# A nanobody against a bacterial response regulatory domain-containing protein

Target sequence: MKVLLIDDDKAVNFFNQHVVIKHNSFEHIKTVQSGQEGLTFLSKVELGEATKPDLIFLDINMPAMNGWEFLDEYEKMCPDFRKDIKVIILSSSSNPEHVNKTIQNYKVIDFINKPLSFDILDNVLKVYNNVLSTSTQNNPLV

Starting nanobody, numbered sequentially along the chain: QVQLVESGGGLVQAEGSLRLSCLVSGDVGPFYSLGWYRQAPGKQREFVARIGALGSIYYADSVRGRFTISKDNSKKTLYLQMGSLQPEDTAVYYCRLDSEGDYWGQGTQVTVSS

Structure prediction before any mutation:
Amino acid sequence: MKVLLIDDDKAVNFFNQHVVIKHNSFEHIKTVQSGQEGLTFLSKVELGEATKPDLIFLDINMPAMNGWEFLDEYEKMCPDFRKDIKVIILSSSSNPEHVNKTIQNYKVIDFINKPLSFDILDNVLKVYNNVLSTSTQNNPLV
Amino acid sequence: QVQLVESGGGLVQAEGSLRLSCLVSGDVGPFYSLGWYRQAPGKQREFVARIGALGSIYYADSVRGRFTISKDNSKKTLYLQMGSLQPEDTAVYYCRLDSEGDYWGQGTQVTVSS
């Protein structure tokens, strides 16, 4: 799976990028430090000028354009372009109001605590590759 | 075509318990979330609980510690175990599945008497 990372925090971006690369089952294609840089990159992808991500990890709490404002603009892009891209929210806290706002208003597949980890990436691959085989499994740690 | 059918609602006394079920049928694909919402008479529908595609679980503050969301993938069933029920929990409870489409069940009535 091809990965785009969007977070304004340089230390978080450095760590998450390292985790993606070191996991070696994902292809890191881009890391950006703002919502606007994310939209600019995705516009280039839509024009065929950059590699299309399969997966976006998106921070909510960003200056200038927060993650919800990013999602407002992202969801204006062509539905056929977006349908194969999965969005996961990475947050430093599980604020119920933020989760509820995100769930009610946006198409995201999950809302998870940062930082990124091998366990999170393993779970993404498990769900993506083994939907039928995971239908009988419980999720005891979540 | 995806369909959601809730069951398990009813009349219960305060401090009682109920378990709601939501049977999911149809082809939903690999990445979906499941949740419970509720709507009391004359009020807006509100979030209760959700399981994300990767198994994360979230509760509204009003139900945290009293309600437990779970799923059984082999039975294609979402559950809501409701404990310590109060009259304020009286509502129609809806199952929601969010994927490429957005799907809602018909709702099941929960009535908590004082």

All structures and binding effects described here come from computation, and none has been measured.

## CDR2 around target D110

The first candidate, G55->V in the binder's CDR2, is predicted to weaken binding relative to the starting design. G55 only grazes D110, in a loop of the target, and with valine the model finds no reliable placement for the nanobody. Glycine allows tight turns that a branched residue resists, so the cost may lie in loop shape or crowding. G55 stays.

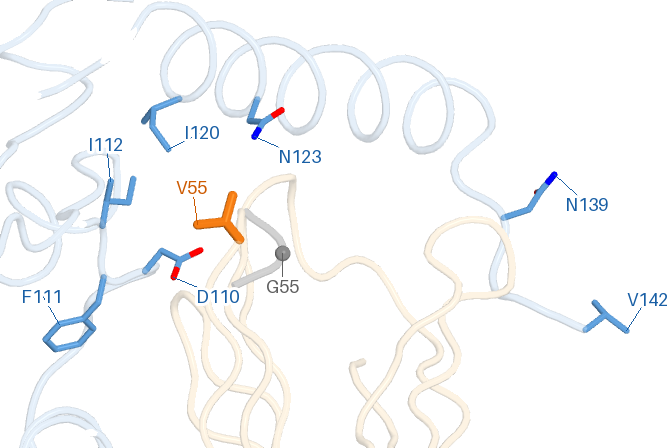
G55->V near target D110, F111 and I112, with the old side chain in gray, the new one in orange and target residues in blue. Each close-up shows one of several predicted models, with close polar atoms joined by dashes; the description keeps to bonds found in a majority of the models.

Next door, L54->F is predicted to be harmful. The binder's leucine sits against target I88, D110, I112, V124 and V127, while its backbone hydrogen-bonds to D110 and N123. Phenylalanine keeps the hydrophobic character, yet the binding arrangement becomes uncertain. A plausible reading is that this hollow between strand and helix has too little room for a flat, rigid ring.

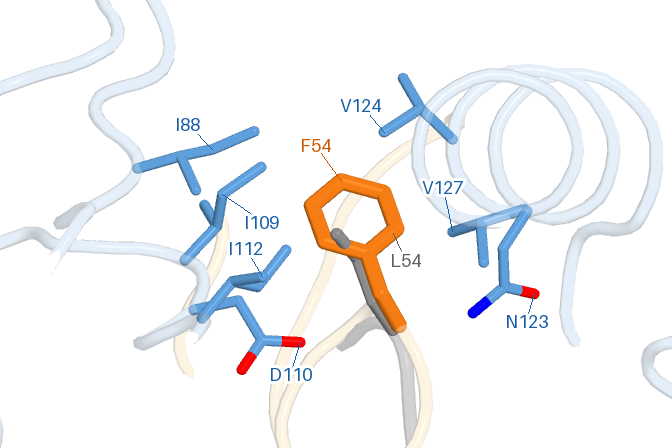
L54->F among target I88, D110, I112, V124 and V127.

The paired CDR2 changes R50->E / Y58->P leave predicted binding about the same. Glutamate lies against target I103 just as arginine does, despite the reversed charge. Y58 touches target S94, V99 and F111 and hydrogen-bonds to the F111 backbone, whereas proline retains only V99. The nanobody also shifts, which may offset the losses, and the separate effects of the two changes are unknown. Neither is kept.

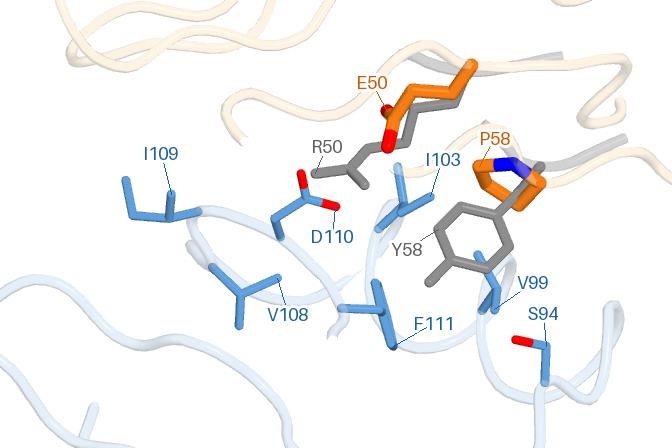
R50->E / Y58->P with target S94, V99, I103 and F111.

## The hydrophobic surface around target V127

In CDR1, F31->H is predicted to diminish binding. The binder's phenylalanine rests on target K86, I109, V127 and Y128, a largely nonpolar surface if the long stem of the lysine is included. Histidine offers a smaller, more polar ring, and no dependable complex emerges with it. It probably covers this patch less well and pays more to leave water.

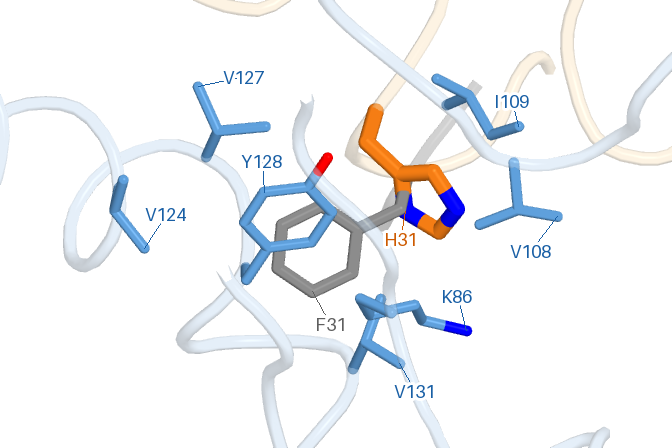
F31->H beside target K86, I109, V127 and Y128.

Back in CDR2, L54->Q is predicted to weaken binding severely. Glutamine brings a polar amide to the place where leucine meets target I88, I112, V124 and V127, and the model cannot settle on a binding mode. Those side chains offer an amide no hydrogen-bond partners. Taken with the phenylalanine result, this suggests that the site selects for both nonpolar chemistry and shape.

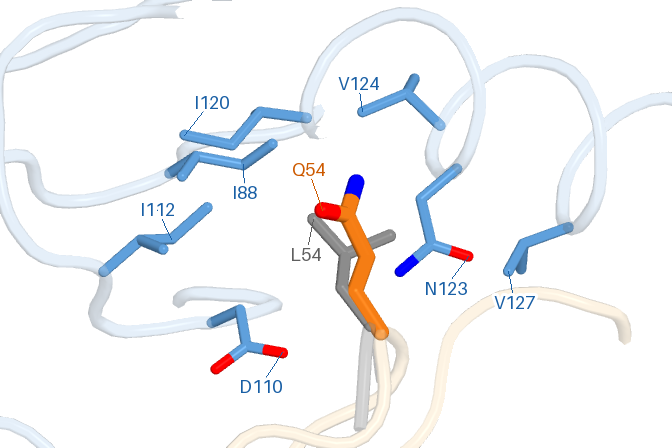
L54->Q, overlaid on the earlier design's pose, with target I88, I112, V124 and V127.

## Contacts from across the three loops

The CDR2 change S56->M is predicted to be harmless, with no clear gain. Serine hydrogen-bonds to target D110, and methionine replaces that bond with packing against the same residue. Elsewhere, binder P30 loses touch with target V131. The new packing may roughly repay what is lost, and serine remains in place.

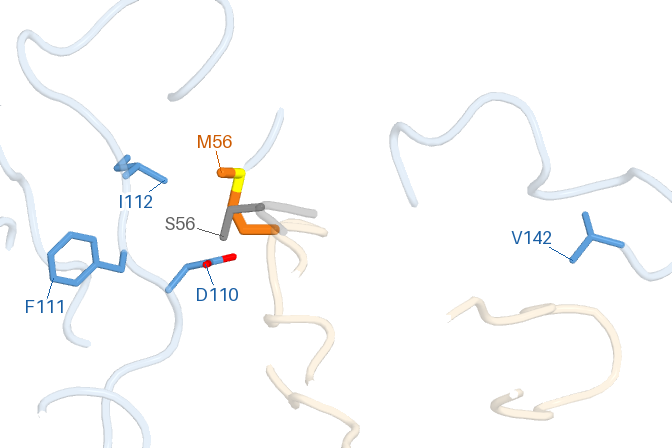
S56->M near target D110, F111 and I112.

Predicted binding hardly moves with D102->Y in CDR3. The aspartate makes only glancing contact with target K107, and tyrosine finds no lasting partner. As the nanobody repositions, its framework residue Y37 meets target Q104, while its D98 gives up a salt bridge to target K107. These effects may cancel, and the starting design is still the best design so far.

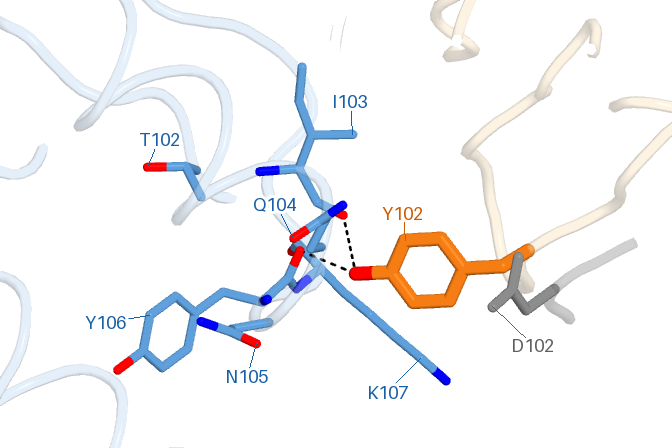
D102->Y with target Q104, Y106 and K107.

F31->L, in CDR1, is predicted to be harmful. With leucine replacing the ring that lies on target K86, I109, V127 and Y128, the nanobody has no well-defined position. Leucine is nonpolar, so histidine's polarity cannot be the whole explanation at this site. The breadth of the phenyl ring probably matters too.

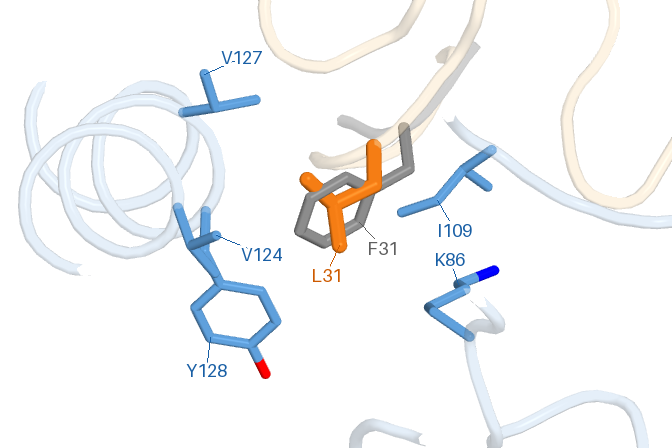
F31->L facing target K86, I109, V124, V127 and Y128.

Together, Y32->F in CDR1 and G52->R in CDR2 are predicted to strengthen binding. Y32 has no persistent target contact, but phenylalanine, lacking the hydroxyl, settles against target L132. G52 only brushes target I109 and D110, whereas arginine lays its long side chain against D110, where a positive charge is plausibly welcome.

The binder moves as well. Its S56 gains a backbone hydrogen bond to target D110 and packing against F111, and the backbone of its I57 bonds to target N100. The contacts of binder R50, A53 and Y58 with target I103, I109 and V99, respectively, fall away. The benefit cannot be assigned to either change alone, and both are carried forward as the best design so far.

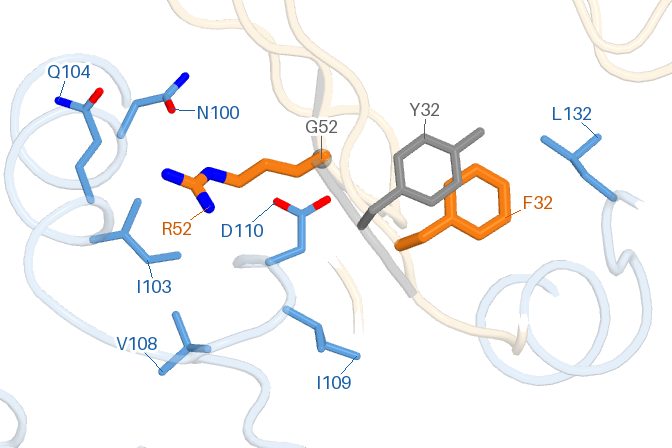
Y32->F / G52->R with target N100, Q104, I109, D110 and L132.

On this new background, F31->L is again predicted to diminish binding. Phenylalanine now reaches target M1 and V124 as well as K86, I109, V127 and Y128. Leucine holds the latter group but loses M1 and V124, supporting the idea that it covers too little of the patch. Binder E100 no longer lies close to the like-charged target D84, but any relief is evidently insufficient. F31 stays.

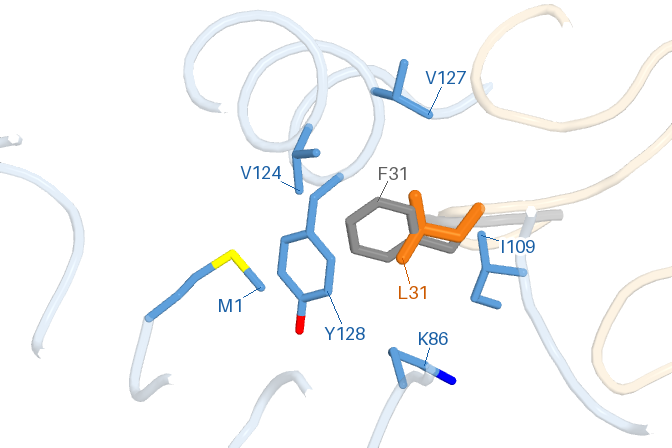
F31->L with target M1, K86, I109, V124, V127 and Y128.

Combining P30->S in CDR1 with L54->I in CDR2 is predicted to weaken binding sharply. In the best design so far, P30 leans on target Y128, and L54 nestles against I88, D110, V124 and V127. The candidate yields no trustworthy complex. Serine gives up proline's rigidity and nonpolar ring, while isoleucine branches closer to the backbone than leucine and may fit the hollow poorly. Either change, or both, could be responsible.

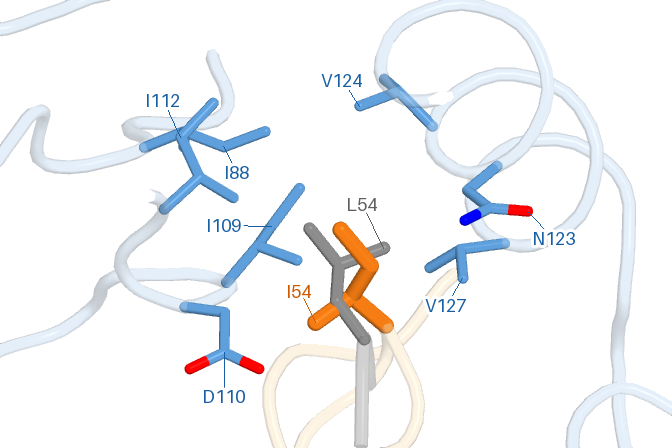
The L54->I change of P30->S / L54->I, with target I88, D110, V124 and V127.

## The rim of the interface

D102->Q in CDR3 is predicted to boost binding. Neither aspartate nor glutamine makes a sustained contact with the target here. The nanobody shifts, and its E100 loses a salt bridge with target K86, so the contacts do not explain the gain. Removing a negative charge is not a sufficient account either, since tyrosine did that on the earlier background with no clear benefit. Q102 joins the best design so far.

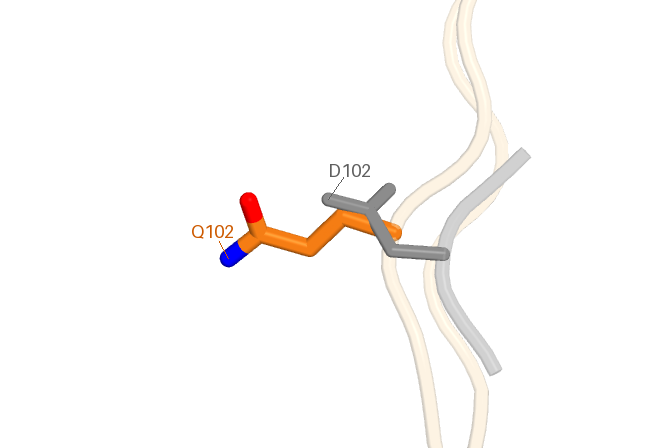
D102->Q, with no target residue near enough to be drawn.

The small CDR2 change S56->T is predicted to be helpful. Threonine preserves serine's hydrogen bonds to target D110, including the backbone one, and its contact with F111, and it adds packing against D110. Methionine earlier traded hydrogen bonding for packing and came out level. Threonine, with both a hydroxyl and a methyl group, probably benefits from providing the two at once. It is carried forward.

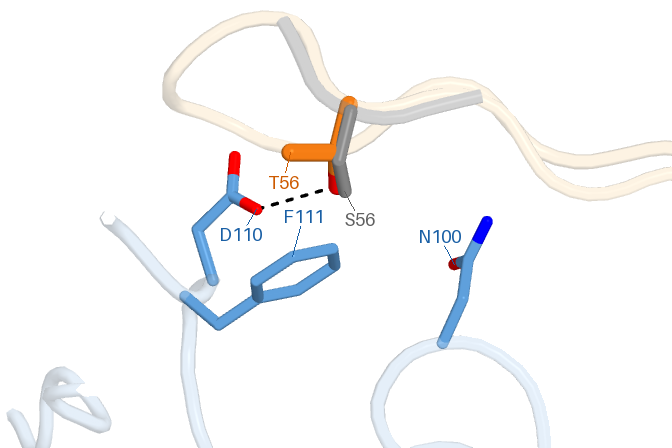
S56->T beside target N100, D110 and F111.

With D27->N in CDR1, predicted binding is essentially unchanged. Aspartate has no regular partner on the target, and asparagine only skims target L132. A residue this peripheral seems to care little whether it is charged or neutral, and D27 is retained.

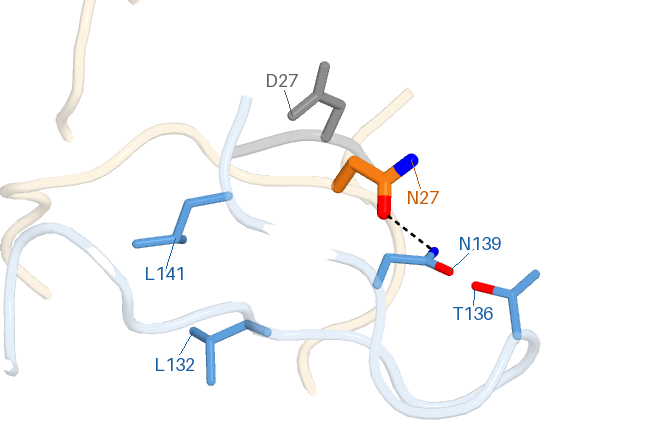
D27->N near target L132, T136, N139 and L141.

## Aromatic side chains against the target's helices

Y58->A in CDR2 is predicted to be very harmful. In the current arrangement, tyrosine lies along target N100, K101 and Q104 on a helix, and alanine reaches only N100. Binder R52 also loses its hydrogen bond to target Q104, and binder T56 loses its packing on D110, although it gains a bond to the F111 backbone. The ring appears both to cover the helix and to support its neighbours. Proline was tolerated here earlier, but alongside R50->E and when Y58 faced different residues, so the tyrosine's value probably depends on the pose. Y58 stays.

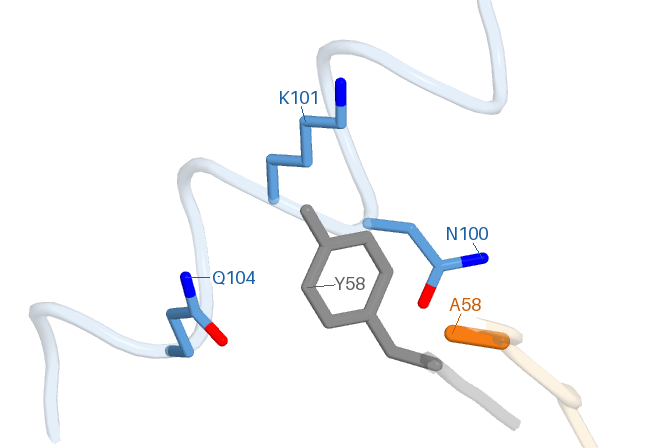
Y58->A against target N100, K101 and Q104.

For F31->M in CDR1, the prediction is a large loss of binding. Phenylalanine spans target M1, K86, I109, V124, V127 and Y128, and with methionine the model reaches no convincing arrangement. Methionine is hydrophobic but narrow and flexible. Like histidine and leucine, it seems unable to stand in for a broad, rigid, nonpolar ring.

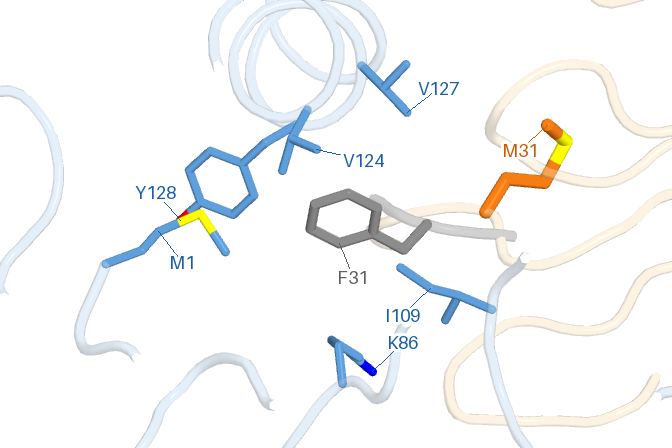
F31->M, overlaid on the earlier design's pose, with target M1, K86, I109, V124, V127 and Y128.

## What this target wants from a binder

The best design overall carries Y32->F / G52->R / S56->T / D102->Q. It is predicted to bind much more strongly than the starting nanobody, although confidence in its modelled interface is only moderate.

Final sequence: QVQLVESGGGLVQAEGSLRLSCLVSGDVGPFFSLGWYRQAPGKQREFVARIRALGTIYYADSVRGRFTISKDNSKKTLYLQMGSLQPEDTAVYYCRLDSEGQYWGQGTQVTVSS

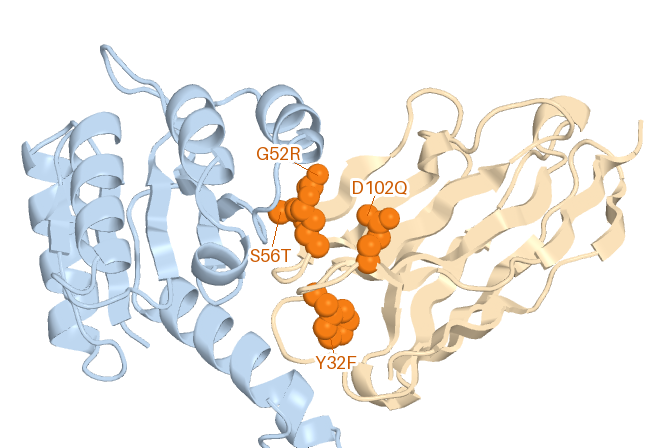
The final complex, with the target in pale blue, the binder in pale orange and side chains that differ from the start as orange spheres.

The predictions favor two hydrophobic anchors of particular shape: phenylalanine at binder position 31, spread over the patch around target I109, V127 and Y128, and leucine at 54, against target I88, V124 and V127. Around target D110, they favor keeping glycine at 55 and placing threonine at 56, where it can both hydrogen-bond and pack.

Along the target helix bearing N100 and Q104, the favored design has tyrosine at 58 for coverage and arginine at 52, which hydrogen-bonds to both residues, though its benefit was seen only together with F32. Binder R50 also bonds to target Q104, and framework R64 forms a salt bridge with target E97, but neither was tested alone. Glutamine is preferred at 102 for reasons the contacts leave open, and position 27 accepts aspartate or asparagine.

The predictions argue against smaller, more polar or more flexible replacements for F31, an aromatic or polar residue at 54, the pairing of serine at 30 with isoleucine at 54, valine at 55, and trimming Y58 to alanine once it lies along the helix.